The target is a CoA-binding domain-containing protein from Archaea. The site lies where a helix near its N-terminus meets neighboring strands and loops, and the binder is a helical minibinder of 83 residues.

Target sequence: MHGDHAWLSAIRTVHVIGAGLNEDRPANRSFHDMREHGYRMVPVHPRDAGSSILGRPIMPHPWSSGDPEMFVLFLSPQIVLKEVRKWVIASRNIPFLWLQPGAESEEVRELLDSASLDYSAGKCWVTTSKGEGIVCDDPIPSLP

Starting binder: SDPRLVRLVRELRDVAVQAAPDARATIRLFRAVVGGNPNALRAAREFAARYAKSEEDTEEILRLVEEMVALVRERERAEAAAQ

All structures and outcomes here come from computer modelling, not from experiments. Each trial mutates the binder and is compared with the baseline, the best design so far.

Trial 1. What does R10V, in helix 1, do?

Prediction: It comes out ahead and becomes the baseline. Arginine only grazes target S9 and V135, and valine keeps just the light touch on S9. A long, charged side chain seems unnecessary here, though the contacts do not explain the gain.

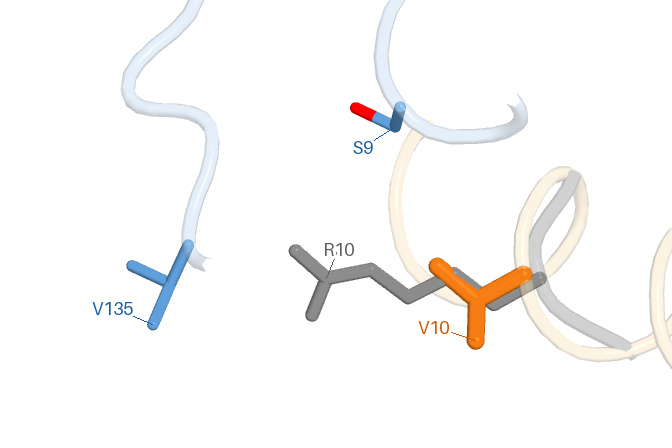
R10V near target S9 and V135, with the old side chain gray, the new one orange and target residues blue, as in all close-ups. In every panel, a dashed line is a polar contact in that particular model; the description keeps to bonds found in a majority of the models.

Trial 2. How does R28Y, in helix 2, fare?

Prediction: It is expected to be a much weaker binder. Arginine rests against target D118 and forms a salt bridge with it, whereas uncharged tyrosine merely brushes it. The lost charge pair probably outweighs new packing between binder R24 and target L117.

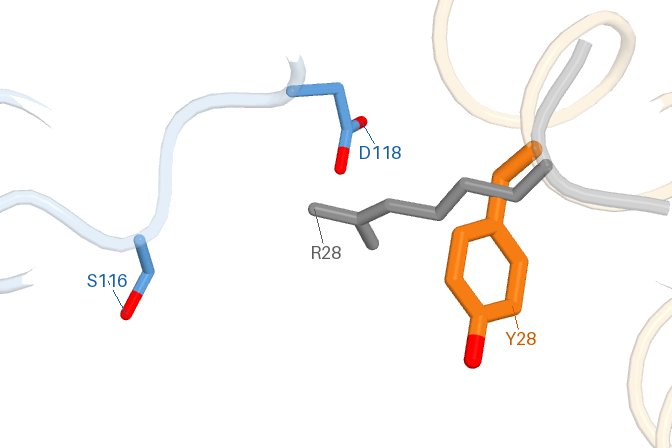
R28Y with target S116 and D118.

Trial 3. What follows from R24E in helix 2 with E79R in helix 4?

Prediction: The pair is strongly deleterious, and the model cannot place the binder reliably. R24 had hydrogen-bonded to the backbone of target S116 and paired with D118, while E79 had no stable contact. Glutamate could repel D118, but neither mutation is tested alone.

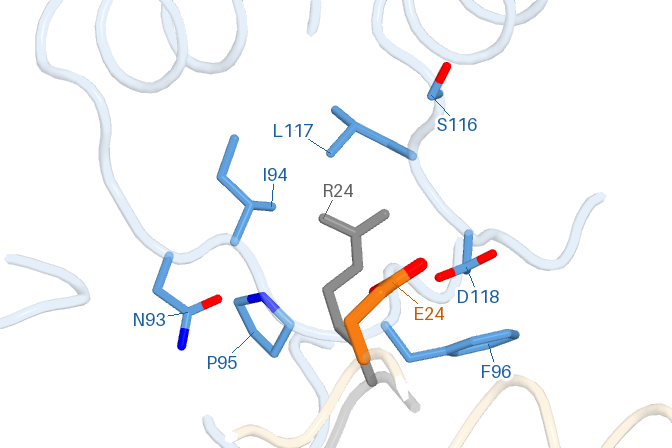
R24E laid onto the earlier design's pose, with target S116, L117 and D118.

Trial 4. What about R28K together with R75E, in helix 4?

Prediction: This scores far below the baseline. Lysine keeps the charge but hardly reaches target D118, and binder R24 loses its bridge there too. Position 75 goes from packing against target G3 to skimming M1 and G3. Either mutation could be responsible.

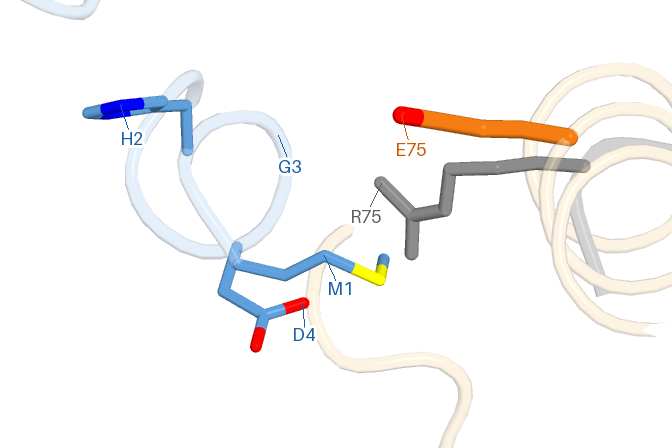
R75E with target M1, H2, G3 and D4.

Trial 5. How do I27V and R31K, both in helix 2, compare with the baseline?

Prediction: The variant is expected to bind far worse. I27 sits against target W7, I11 and F96, and the smaller valine trades I11 for E69. Lysine retains arginine's packing on W7 and F96. Poorer filling of this hydrophobic patch is plausible, but the two effects cannot be separated.

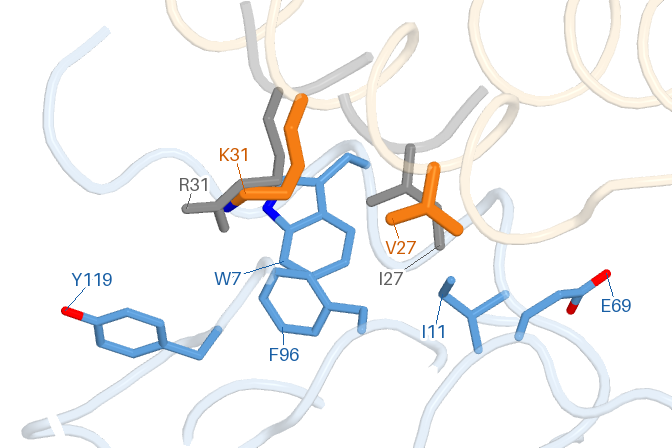
I27V and R31K with target W7, I11, E69 and F96.

Trial 6. What happens with V6K, in helix 1?

Prediction: It is about neutral, so the baseline stays. Valine lightly touches target A6 and S9, while lysine packs against A6 and hydrogen-bonds to the backbone of E132. Binder V9 and V10 gain packing too, yet added contacts need not improve a design.

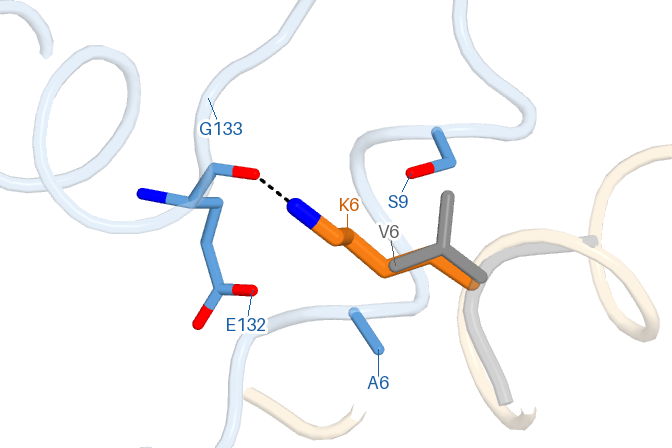
V6K with target A6, S9 and E132.

Trial 7. What is the effect of R24F?

Prediction: It comes out far behind. Phenylalanine lies against target N93, I94 and P95 but cannot make arginine's bonds to S116 and D118. Binder I27 also loses target F96, although E79 gains a hydrogen bond to target H2. Hydrophobic bulk appears a poor substitute for a charged hydrogen-bond donor.

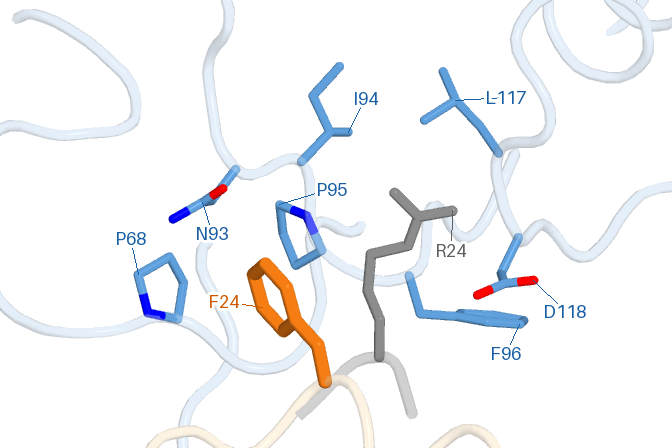
R24F with target N93, I94, P95 and D118.

Trial 8. Where do I27P and V34N, both in helix 2, leave the design?

Prediction: It falls far below the baseline, with no dependable binding arrangement. I27 had covered the hydrophobic patch, and V34 had rested on target D4, A6 and W7. Proline can disrupt a helix and asparagine makes a nonpolar contact polar, so both are suspects.

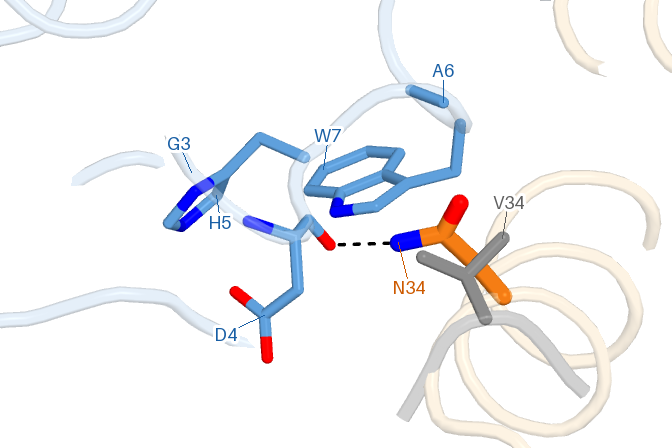
V34N with target D4, A6 and W7.

Trial 9. What if R28K is paired with R31I?

Prediction: The result is expected to be a weaker binder. Here lysine keeps the packing and salt bridge with target D118, and isoleucine still meets W7 and F96. Binder R24 loses its bridge to D118, which may matter more than the hydrogen bond binder D22 gains to target N93.

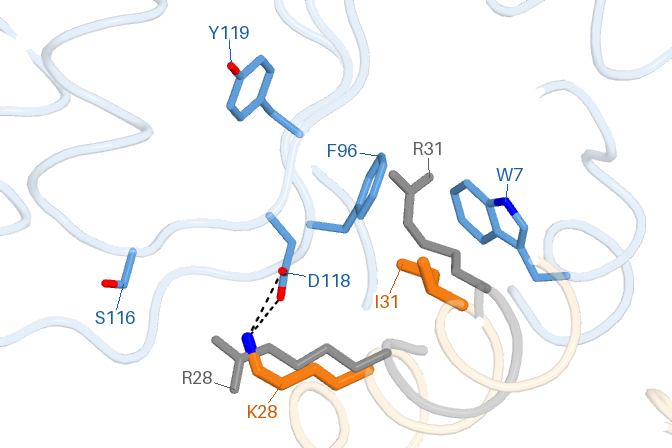
R31I and R28K with target W7, F96 and D118.

Trial 10. How does L5Y in helix 1 do alongside I27L?

Prediction: The combination is strongly deleterious, and the binder's placement becomes uncertain. L5 had packed against target A6, and I27 against W7, I11 and F96. Tyrosine is bulkier and leucine branches differently from isoleucine, so either might spoil a close fit.

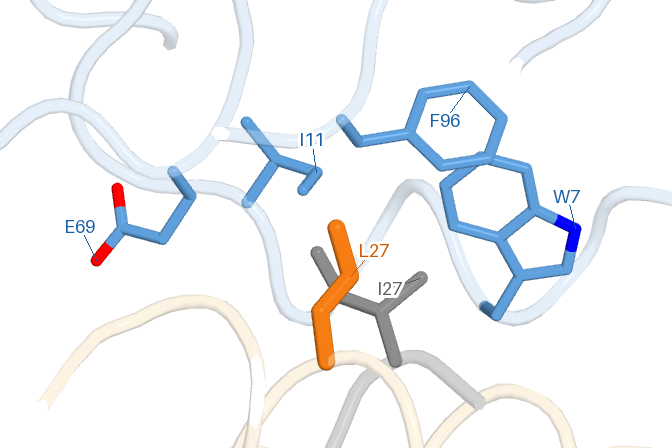
I27L with target W7, I11 and F96.

Trial 11. What comes of R31M with R75K?

Prediction: They score far below the baseline. Methionine preserves the packing on target W7 and F96, while lysine gives up arginine's contact with G3. That small visible change hardly explains so large a drop.

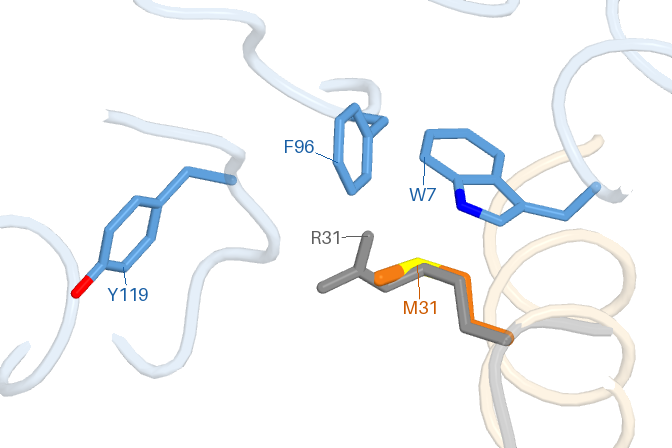
R31M with target W7, F96 and Y119.

Trial 12. What do V10E and Q18R, both in helix 1, do?

Prediction: The variant comes out behind. Glutamate grazes target S9 just as valine does, and position 18 has no lasting contact before or after. The contacts leave this result unexplained.

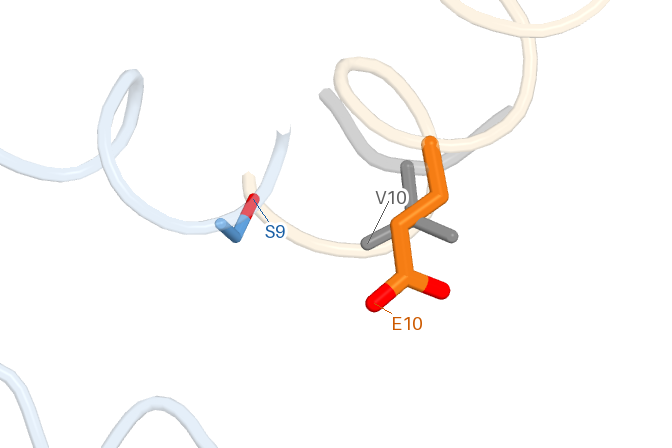
V10E with target S9.

Trial 13. How does R13Q, in helix 1, fare?

Prediction: It is expected to bind far worse, and no reliable pose emerges. R13 had packed against target A10 and R12, hydrogen-bonded to the A10 backbone and formed a salt bridge with E69. Glutamine is shorter and neutral, suggesting that arginine's reach and charge outweigh any repulsion from target R12.

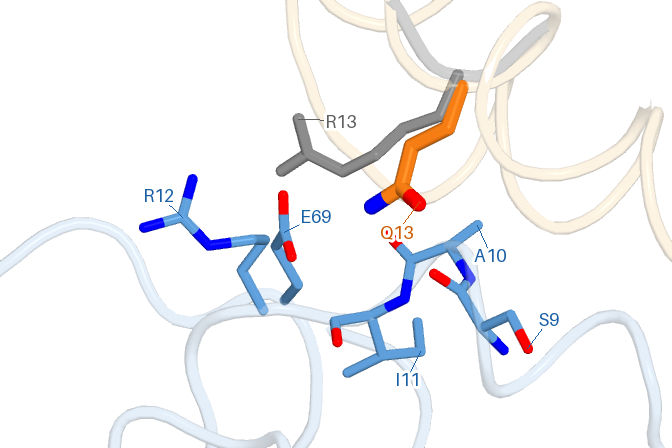
R13Q laid onto the earlier design's pose, with target A10, R12 and E69.

Trial 14. What does R31Y do on its own?

Prediction: It is strongly deleterious. Tyrosine still lies against target W7 and F96, but contacts shift elsewhere. Binder R24 loses its bridge to target D118 and V34 loses target A6, while binder S1, V6 and R24 pick up other contacts. Arginine may offer a fit or charge that packing alone cannot replace.

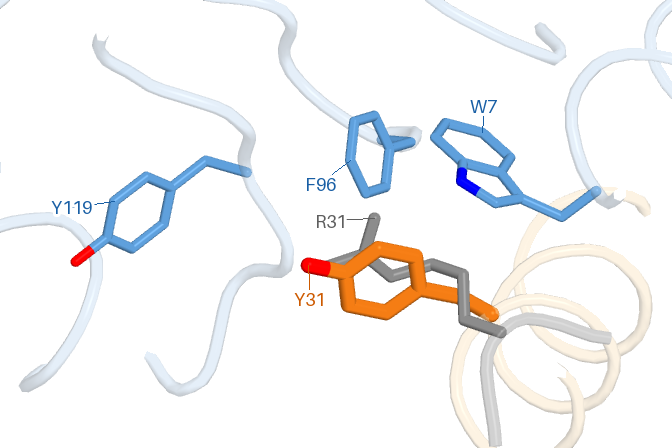
R31Y with target W7, F96 and Y119.

Trial 15. What about R7A in helix 1 with T26R in helix 2?

Prediction: The pair comes out ahead, and both mutations enter the baseline. Position 7 has no stable contact either way. Arginine at 26, unlike threonine, reaches target E69 and forms a salt bridge, while binder R13 loses its bonds to E69 and the A10 backbone. The new bridge may help, but R7A could also contribute.

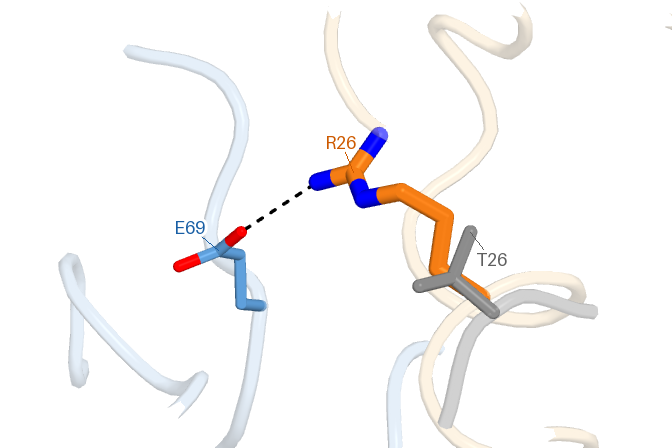
T26R with target E69.

Trial 16. What follows from F30Q, in helix 2?

Prediction: It is expected to be a stronger binder and is carried forward. Glutamine packs against target A10 as phenylalanine does, and binder R13 regains its bonds to the A10 backbone and E69. The slimmer, polar side chain may give R13 room to settle.

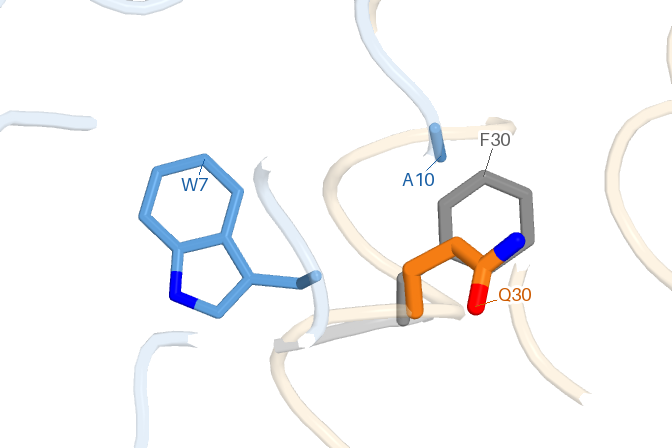
F30Q with target W7 and A10.

Trial 17. What is the effect of R24K?

Prediction: It scores about level with the baseline and is not kept. Lysine leaves target S116 and D118, instead hydrogen-bonding to N93 and the backbone of I94, against which it also packs. Several contacts around helix 1 rearrange too. Position 24 seems to need a positive hydrogen-bond donor more than one particular partner.

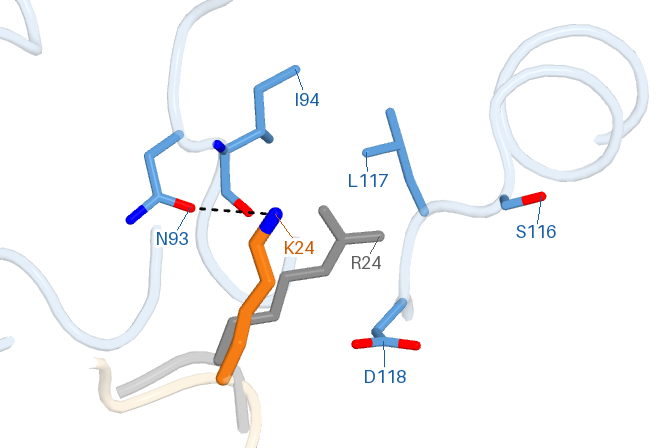
R24K with target N93, I94, S116 and D118.

Trial 18. How do R26H and V34L compare with the baseline?

Prediction: They come out far behind. Histidine loses the salt bridge and only brushes target A10 and E69. Leucine keeps target A6 and W7 but loses D4. Binder L5 also parts from target A6, though R28 gains packing on D118. Lost charge and altered fit may both contribute.

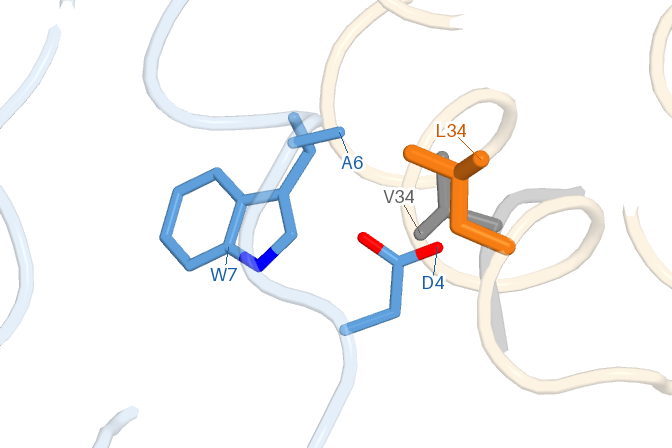
V34L with target D4, A6 and W7.

The best design is that of trial 16, carrying R7A, R10V, T26R and F30Q. It is predicted to bind far better than the start, and its interface is modelled with confidence.

Final binder: SDPRLVALVVELRDVAVQAAPDARARIRLQRAVVGGNPNALRAAREFAARYAKSEEDTEEILRLVEEMVALVRERERAEAAAQ

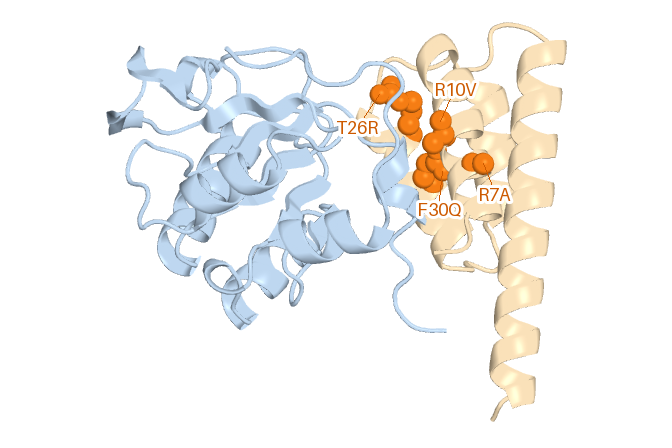
The final complex, with the target pale blue, the binder pale orange and side chains that differ from the start as orange spheres.

For this target, the predictions favor a closely fitted hydrophobic center flanked by positive charges. Binder I27 covers target W7, I11 and F96, R31 lies against W7 and F96, and L5, V9 and V34 pack along the target's N-terminal helix. Around them, binder R13 and R26 pair with target E69, R24 and R28 with D118, and R75 with D4, while S1 hydrogen-bonds to D4 and E132. Glutamine is preferred to phenylalanine at binder position 30, and valine to arginine at 10. Lysine is tolerated at 6 and 24.

The models argue against removing the positive charge at 13, 24 or 28, and against tyrosine at 31. Every variant that alters 27, 31, 34 or 75 also falls behind, even with similar side chains, although those changes mostly come in pairs and their individual costs remain uncertain.